Student: The target is bacterial ribose-5-phosphate isomerase B.

Target sequence: MIALGSDHGGFALKQHIKTYLDSRGIAWKDFGCDSTESCDYPDFGAAAAKAVASGECEKGIVVCTTGIGISITANKVKGIRCALCRDVLSAELTRKHNNANMLALAGGFTGPFEAEHIVSAFLDTEFEGGRHERRVNKMMALED

Starting nanobody, numbered sequentially along the chain: EVQLVESGGGLVQAGGSLRLSCVASGIISSLYQMAWYRQPPGNERDWVATILKDLTYYADSVKGRFTVSRDNAKNTLYLQMNSLEPEDTATYYCWDFLRQIWGQGTLVTVSS

Folding the sequences together gives this model.
């Protein structure tokens, strides 16, 4: 199950991502916001991130206009490694090397077709472990 | 190589209590983020509870009845299950979020 969250600036792309996930038979849960009317991305970015941190959802995708604010919000939640990705390669590498459990997208700057490829790379790429696990452990220790 | 081994399952009557253990062998670092899941007979695996450093999270169905805890000195994750109901019958698994590994499971059967 994939956690979804957005503000009004990310809403349209989030709705497209739902359609894409449905086409793949991937279950999702939307933690808000449910409209294009003004809403605060920290509320919905945090809700999605908490669901990932608890294990209710295995990964999450969050969207705001630039992806920046919602990615910063998600990273304030303990246990979260949220990566803002603008291309397929960064989505692959953050999975392989950083074990990112959340993806942030720029709803104002990412076309729906490109977003599908970024999401696919994020969901389908496995963490490599090994030396990367040691570095991820150091990163997570900063939350202590 | 890290392995997770669950134990403490068994048969218990409704209203009873049981404590599950998950021992991590080959551990290089602490058990920072760990969870319990369960798989009822013929059903999918469901999330039960998570410990993340000092934070705990619970599924609504077990909140107030189950308590997750950790003993870092023993590299062991615990699940204390109180007020057990027949619906709690399942194979219980532990999960390590960072290493992305499952244990082998321990069966809990709650009879009426």
């Amino acid at each position: 199950m994939i956690a979804l969250g957005s503000d009004h600036g990310g809403f349209a792309l989030k709705q497209h991502i739902k359609t894409y996930l449905d086409s793949r038979g991937i279950a999702w849960k939307d933690f808000g916001c449910d409209s294009t009317e003004s809403c605060d991305y920290p509320d919905f970015g945090a809700a999605a991130a908490k669901a990932v941190a608890s294990g209710e959802c295995e990964k999450g995708i969050v969207v705001c206009t630039t992806g920046i604010g919602i990615s910063i919000t998600a990273n304030k939640v303990k246990g979260i490694r949220c990566a803002l990705c603008r291309d397929v390669l960064s989505a692959e590498l953050t999975r392989k090397h950083n074990n990112a459990n959340m993806l942030a997208l720029a709803g104002g700057f990412t076309g729906p077709f490109e977003a599908e490829h970024i999401v696919s790379a994020f969901l389908d790429t496995e963490f490599e472990g090994g030396r990367h696990e040691r570095r991820v452990n150091k990163m997570m220790a900063l939350e202590d | 190589e890290v392995q997770l081994v669950e134990s403490g399952g068994g048969l218990v009557q409704a209203g009873g209590s049981l404590r599950l253990s998950c021992v991590a062998s080959g551990i290089i670092s602490s058990l920072y983020q760990m969870a319990w899941y369960r798989q009822p007979p013929g059903n999918e695996r469901d999330w039960v509870a998570t410990i993340l450093k000092d934070l705990t999270y619970y599924a609504d169905s077990v909140k107030g009845r189950f308590t997750v805890s950790r003993d870092n000195a023993k590299n062991t994750l615990y699940l204390q299950m109180n007020s057990l109901e027949p619906e709690d019958t399942a194979t219980y698994y532990c999960w390590d979020f960072l290493r992305q590994i499952w244990g082998q499971g321990t069966l809990v059967t709650v009879s009426s």

The structures and binding effects here are model predictions, so experiments might show something different.

In the first round, is the nanobody a worse binder after L55I?

Tutor: No, it is predicted to bind better, and becomes the working design. In CDR2, L55 only grazes target K78, and isoleucine makes no lasting contact. Binder L98 newly rests against target N137, but the local contacts don't explain the gain.

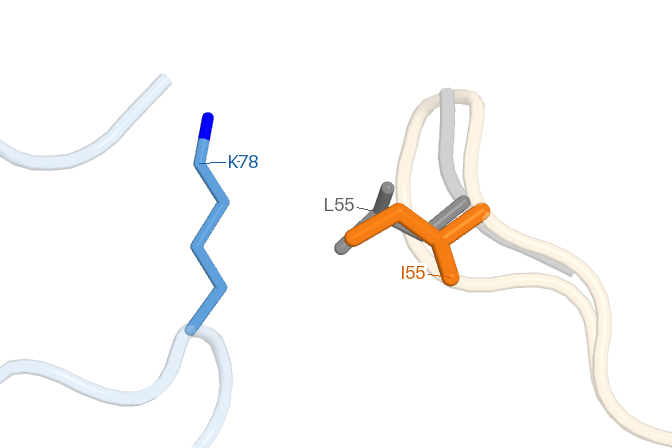
L55I near target K78, with the old side chain gray, the new one orange and the target blue. Here and below, any dashes link polar atoms that lie close in one sampled model; the text follows the consensus of the predictions, so the two can differ.

Student: If we swap in Y32V, L52F and F97L, does the binder hold on any differently?

Tutor: Yes, it loses much of its predicted hold, so we keep the working design. Y32 in CDR1 hydrogen-bonds to target E143 and touches D144, L52 in CDR2 meets target K78, and F97 in CDR3 covers target S54 and G55. The variant has no reliable placement, and no single replacement can be blamed.

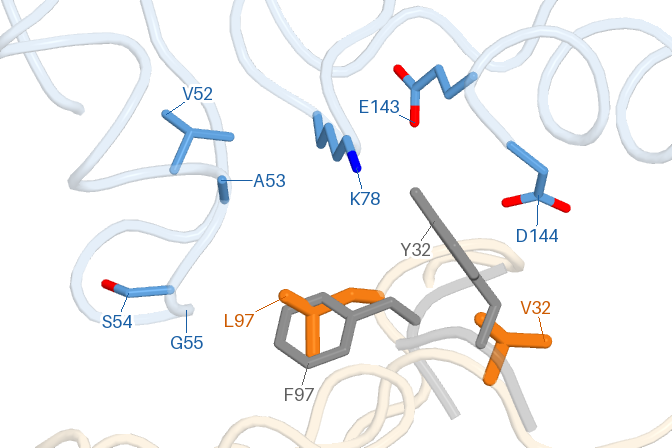
F97L and Y32V with target residues including S54, G55, E143 and D144.

Student: Is K53Y bad news for binding?

Tutor: Yes, predicted binding suffers badly, so lysine stays. K53 in CDR2 forms a salt bridge with target D144, though it also lies near the target's positive K78. With tyrosine the binding arrangement is uncertain; perhaps the bulky ring fits poorly.

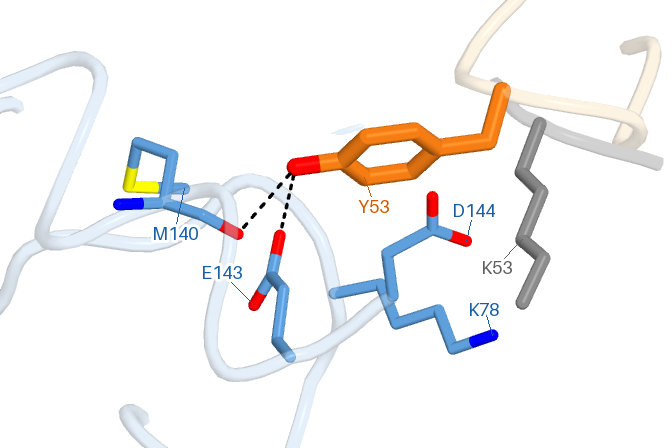
K53Y with target K78, M140, E143 and D144.

Student: Is it a worse binder after Y57A?

Tutor: Yes, far worse in the prediction, and the replacement is dropped. Y57 in CDR2 lies against target S54. Alanine removes the ring, probably taking away useful packing surface, and no dependable complex emerges.

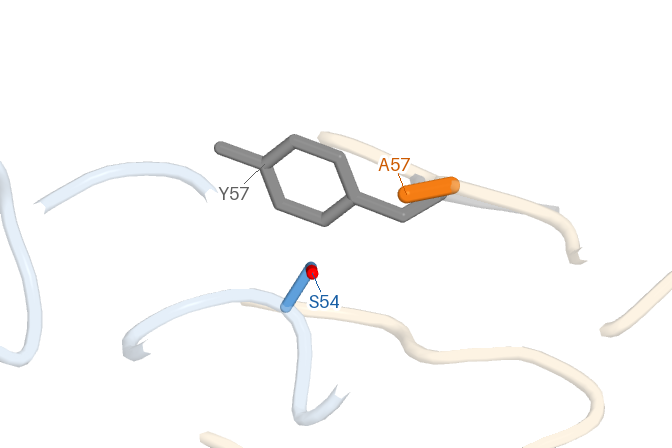
Y57A with target S54.

Student: Does R99G change its hold on the target?

Tutor: Yes, the modelled hold weakens, so arginine stays. R99 in CDR3 makes a salt bridge with target E133. Glycine has no charge and may loosen the loop, but the variant's position is too uncertain to tell which matters.

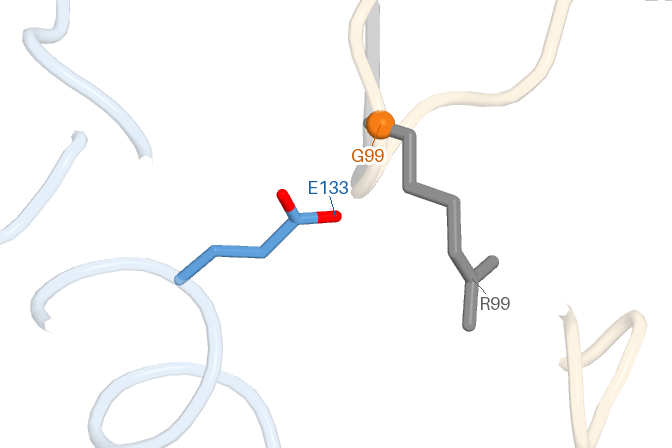
R99G with target E133.

Student: Are Y32F, F97Q and Q100A together bad news?

Tutor: Yes, computed binding falls sharply, and none is kept. The binder gives up the hydroxyl of Y32, its partner for target E143, the F97 ring over target S54 and G55, and the light touch of CDR3's Q100 on target N99 and F127. No trustworthy arrangement remains, and the effects can't be separated.

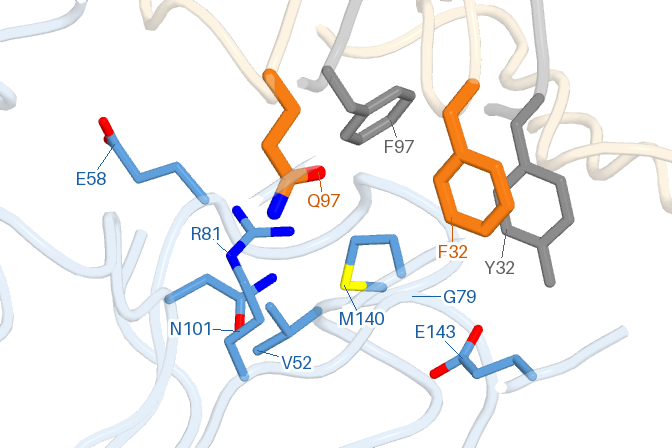
F97Q and Y32F with target residues including V52, R81, M140 and E143.

Student: Does it bind worse than the working design after L52I?

Tutor: No, it is predicted to bind far better, and L52I joins L55I in the working design. Isoleucine keeps leucine's contact with target K78 and adds target A53. Binder I55 now also meets K78, while binder L98 loses its packing against target N137. Branching closer to the backbone seems to suit this spot between a target helix and loop.

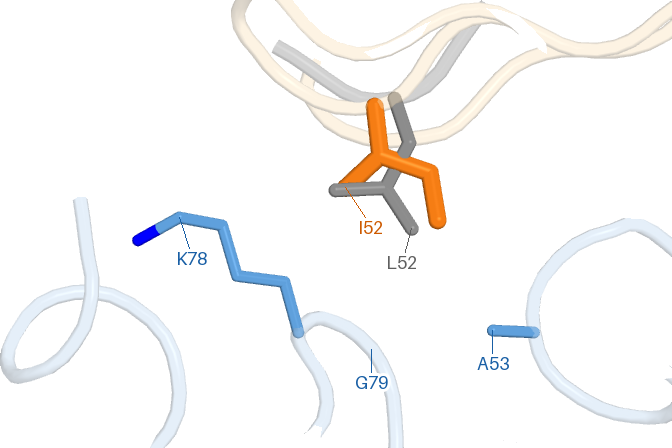
L52I with target A53, K78 and G79.

Student: With Y32P, Y57R and R99S, does it hold on differently?

Tutor: Yes, its expected hold is much weaker, so all are discarded. They remove the tyrosines facing target E143, D144 and S54, and an arginine that now only brushes target E133. Proline could also distort CDR1, but the variant can't be placed reliably and the cause stays open.

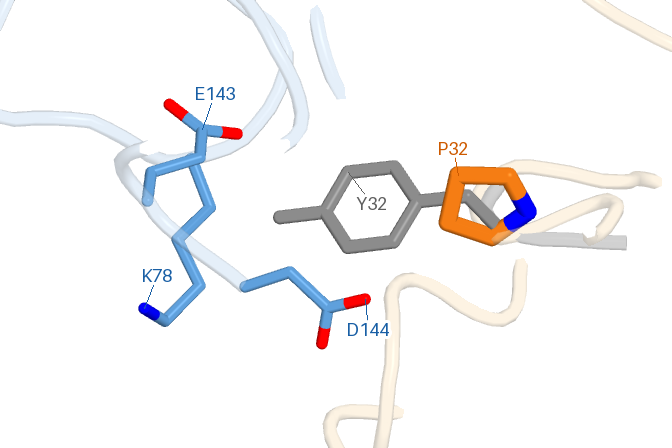
Y32P, with the variant overlaid on the earlier design's pose, near target K78, E143 and D144.

Student: Is K53Y bad news on this newer working design?

Tutor: Yes, predicted binding again suffers greatly, and we leave it out. Tyrosine rests against target K78 and D144 but cannot form lysine's salt bridge. Binder Y32 also trades its packing against target D144 for M140, suggesting that the new ring disturbs its neighbours.

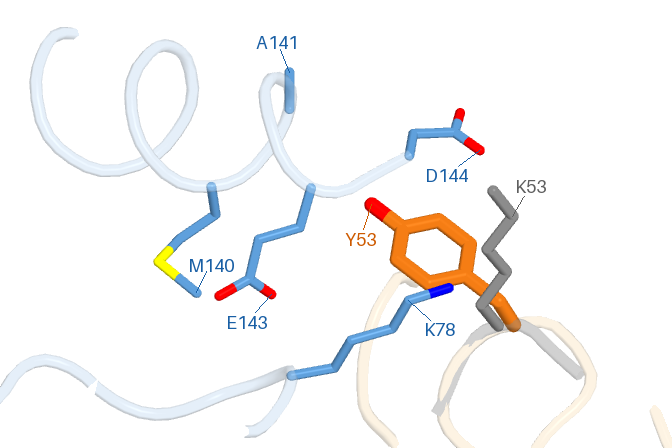
K53Y with target K78, M140, A141, E143 and D144.

Student: Is it a worse binder after S30N, K53G and Q100E?

Tutor: No, it binds better in the prediction, and all three enter the working design. Position 30 in CDR1 has no stable target contact either way. G53 gives up the salt bridge to target D144, but also removes a positive charge near target K78. E100 turns a glancing contact with target N99 into a hydrogen bond, and binder Y57 now reaches target K50. This round alone can't assign the credit.

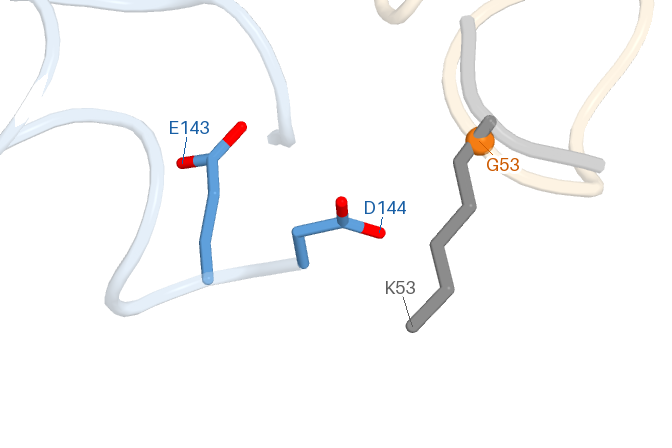
K53G with target E143 and D144.

Student: If we swap in Y32L, does the hold change?

Tutor: Yes, the modelled hold drops steeply, so tyrosine stays. Leucine touches target M140 but loses the hydrogen bond to E143 and the packing against E143 and D144. Binder I52, Y57 and F97 also lose some packing, which new contacts from binder L98 and R99 apparently can't offset. The site seems to favor a long aromatic side chain with a polar tip.

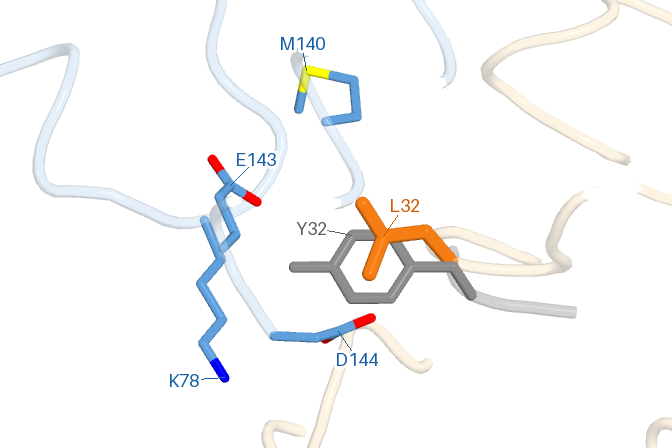
Y32L with target K78, M140, E143 and D144.

Student: Is Y57K bad news for binding?

Tutor: Yes, expected binding suffers severely, and it is set aside. The tyrosine lies against target K50 and S54, whereas the lysine variant finds no convincing placement. Losing the ring is a likely cause, and repulsion from target K50 might add to it.

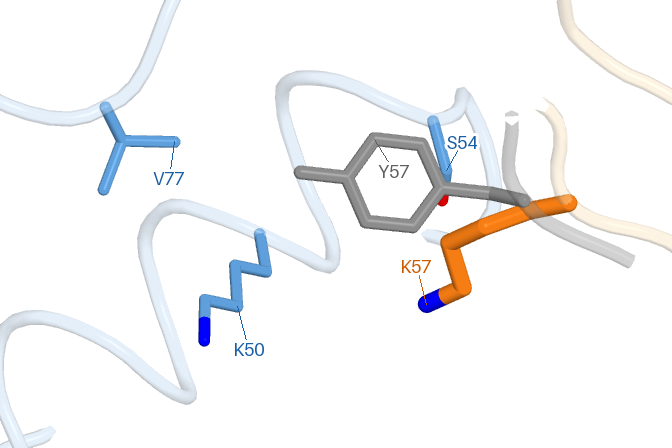
Y57K with target K50, S54 and V77.

Student: Does it bind worse after Y57L?

Tutor: Yes, it is predicted to bind far worse, so Y57 remains. Leucine still meets target S54 but no longer K50. Binder E100 loses its hydrogen bond to target N99, which bonds to the backbone of binder L98 instead, and CDR3 gains packing against target V136 and E133. Being hydrophobic is apparently not enough at position 57.

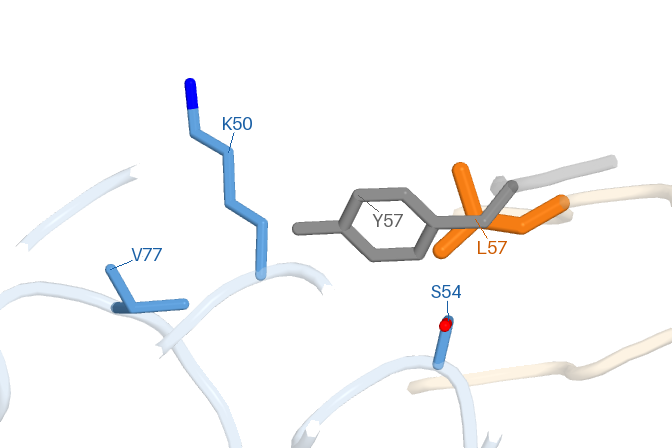
Y57L with target K50, S54 and V77.

Student: Do Y32N, Y57N and L98T alter its hold?

Tutor: Yes, much of the computed hold goes, and the working design stands. Short asparagines replace both well-packed tyrosines, while threonine replaces a CDR3 leucine that only skims target R81, E133, N137 and M140. The lost rings are plausible causes, but the new contacts are too uncertain to read.

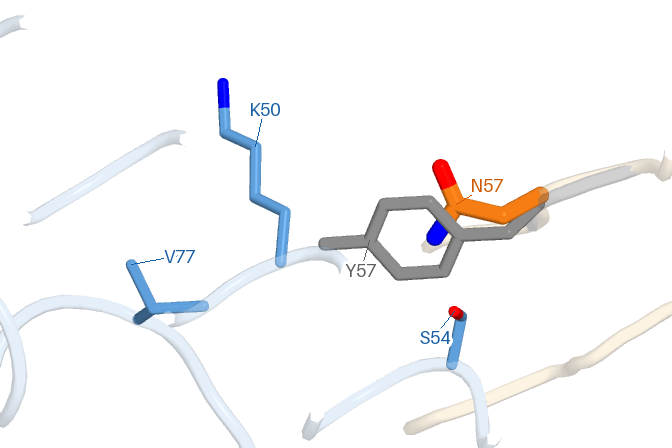
Y57N, with the variant overlaid on the earlier design's pose, near target K50, S54 and V77.

Student: And is I52F bad news?

Tutor: Yes, predicted binding suffers heavily, so we keep isoleucine. It nestles against target A53 and K78, while the phenylalanine variant has no dependable fit. The ring may be too large for that space.

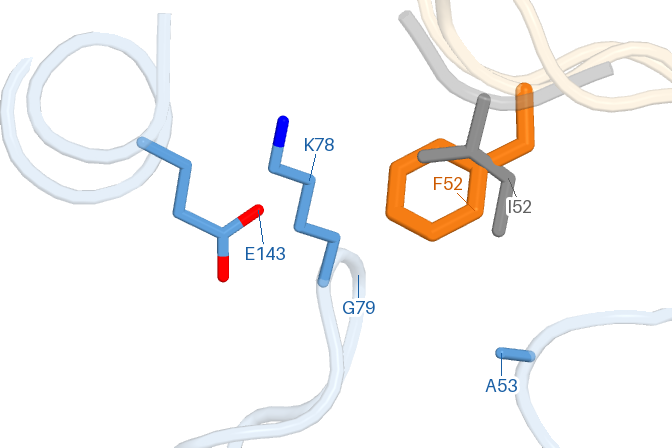
I52F with target A53, K78, G79 and E143.

Student: Is it a worse binder with Y32L, I52P and L98I?

Tutor: Yes, far worse by prediction, and none is carried forward. They change the residues meeting target E143, A53 and K78, along with the loosely engaged binder L98, and leave no credible placement. Y32L is already damaging alone, so this says little about the other two.

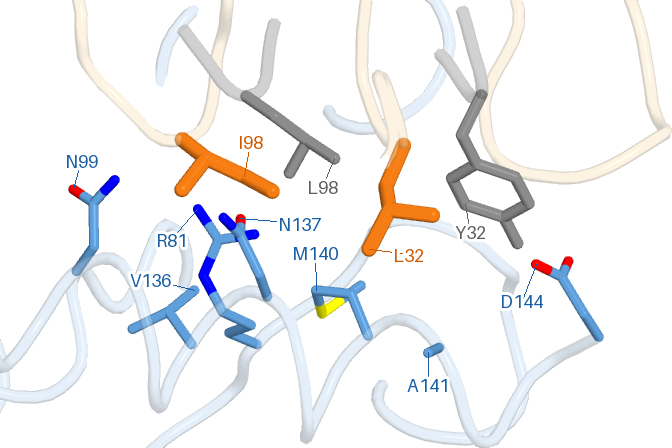
Y32L and L98I with target residues including R81, N137, M140 and D144.

Student: If we swap in Y57E, does it hold on any differently?

Tutor: Yes, its modelled hold is far weaker, so tyrosine stays. Glutamate keeps no persistent contact where the ring meets target K50 and S54. An opposite charge near K50 might look attractive, but no salt bridge appears.

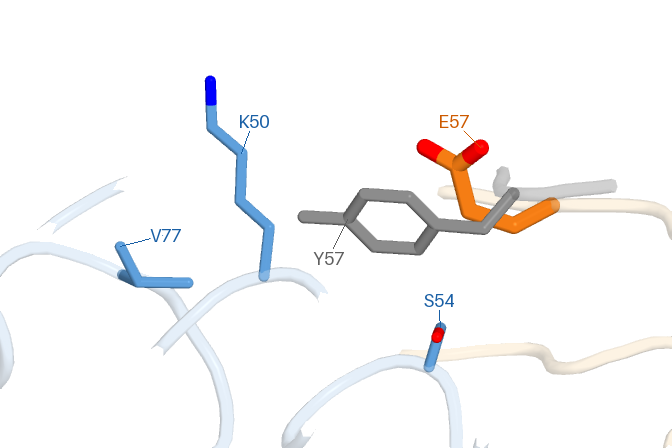
Y57E with target K50, S54 and V77.

Student: Is going back with E100Q bad news?

Tutor: Yes, predicted binding suffers, and glutamate is kept. Glutamine loses the hydrogen bond to target N99 and merely grazes N99 and F127. This isolates position 100 and supports a contribution from E100 to the earlier gain, perhaps because a carboxylate accepts hydrogen bonds more strongly than an amide.

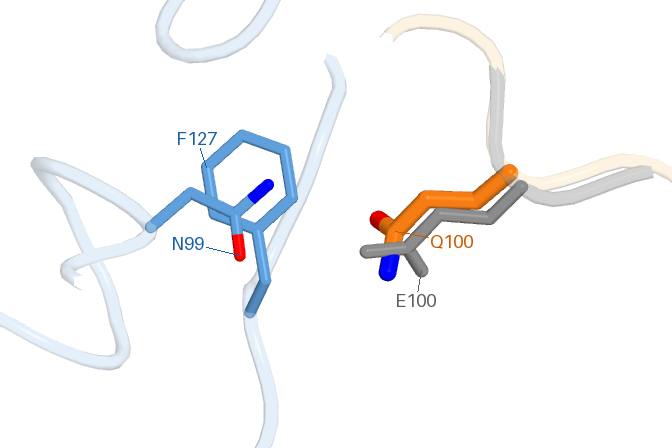
E100Q with target N99 and F127.

Student: Which design comes out best overall?

Tutor: The one carrying S30N, L52I, K53G, L55I and Q100E. It is predicted to bind far better than the start, with moderate confidence in its interface.

Its sequence is: EVQLVESGGGLVQAGGSLRLSCVASGIISNLYQMAWYRQPPGNERDWVATIIGDITYYADSVKGRFTVSRDNAKNTLYLQMNSLEPEDTATYYCWDFLREIWGQGTLVTVSS

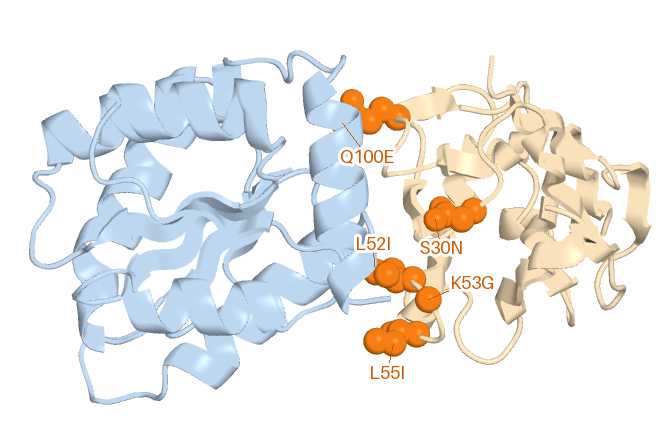
The whole final complex, with the target pale blue, the binder pale orange and side chains that differ from the start as orange spheres.

Student: So what does this target want from a binder?

Tutor: The predictions favor tyrosine at binder position 32, to hydrogen-bond to target E143 and lie against D144, and tyrosine at 57, to cover target K50 and S54. They favor isoleucine at 52, against target A53 and K78, and glutamate at 100, bonding to target N99. Isoleucine is also preferred over leucine at 55, and arginine over glycine at 99.

The target's stretch from A53 to G55 offers backbone hydrogen bonds to binder Q33, Y37, W47 and T50, and a surface for the rings of W47 and F97, though none of these is varied alone.

The predictions argue against trading either Y32 or Y57 for leucine, putting alanine or a charge at 57, and placing phenylalanine at 52 or tyrosine at 53. The salt bridge from position 53 appears dispensable, at least alongside the accompanying replacements. Overall, they favor closely fitting side chains and well-placed hydrogen bonds over added bulk or charge pairing alone.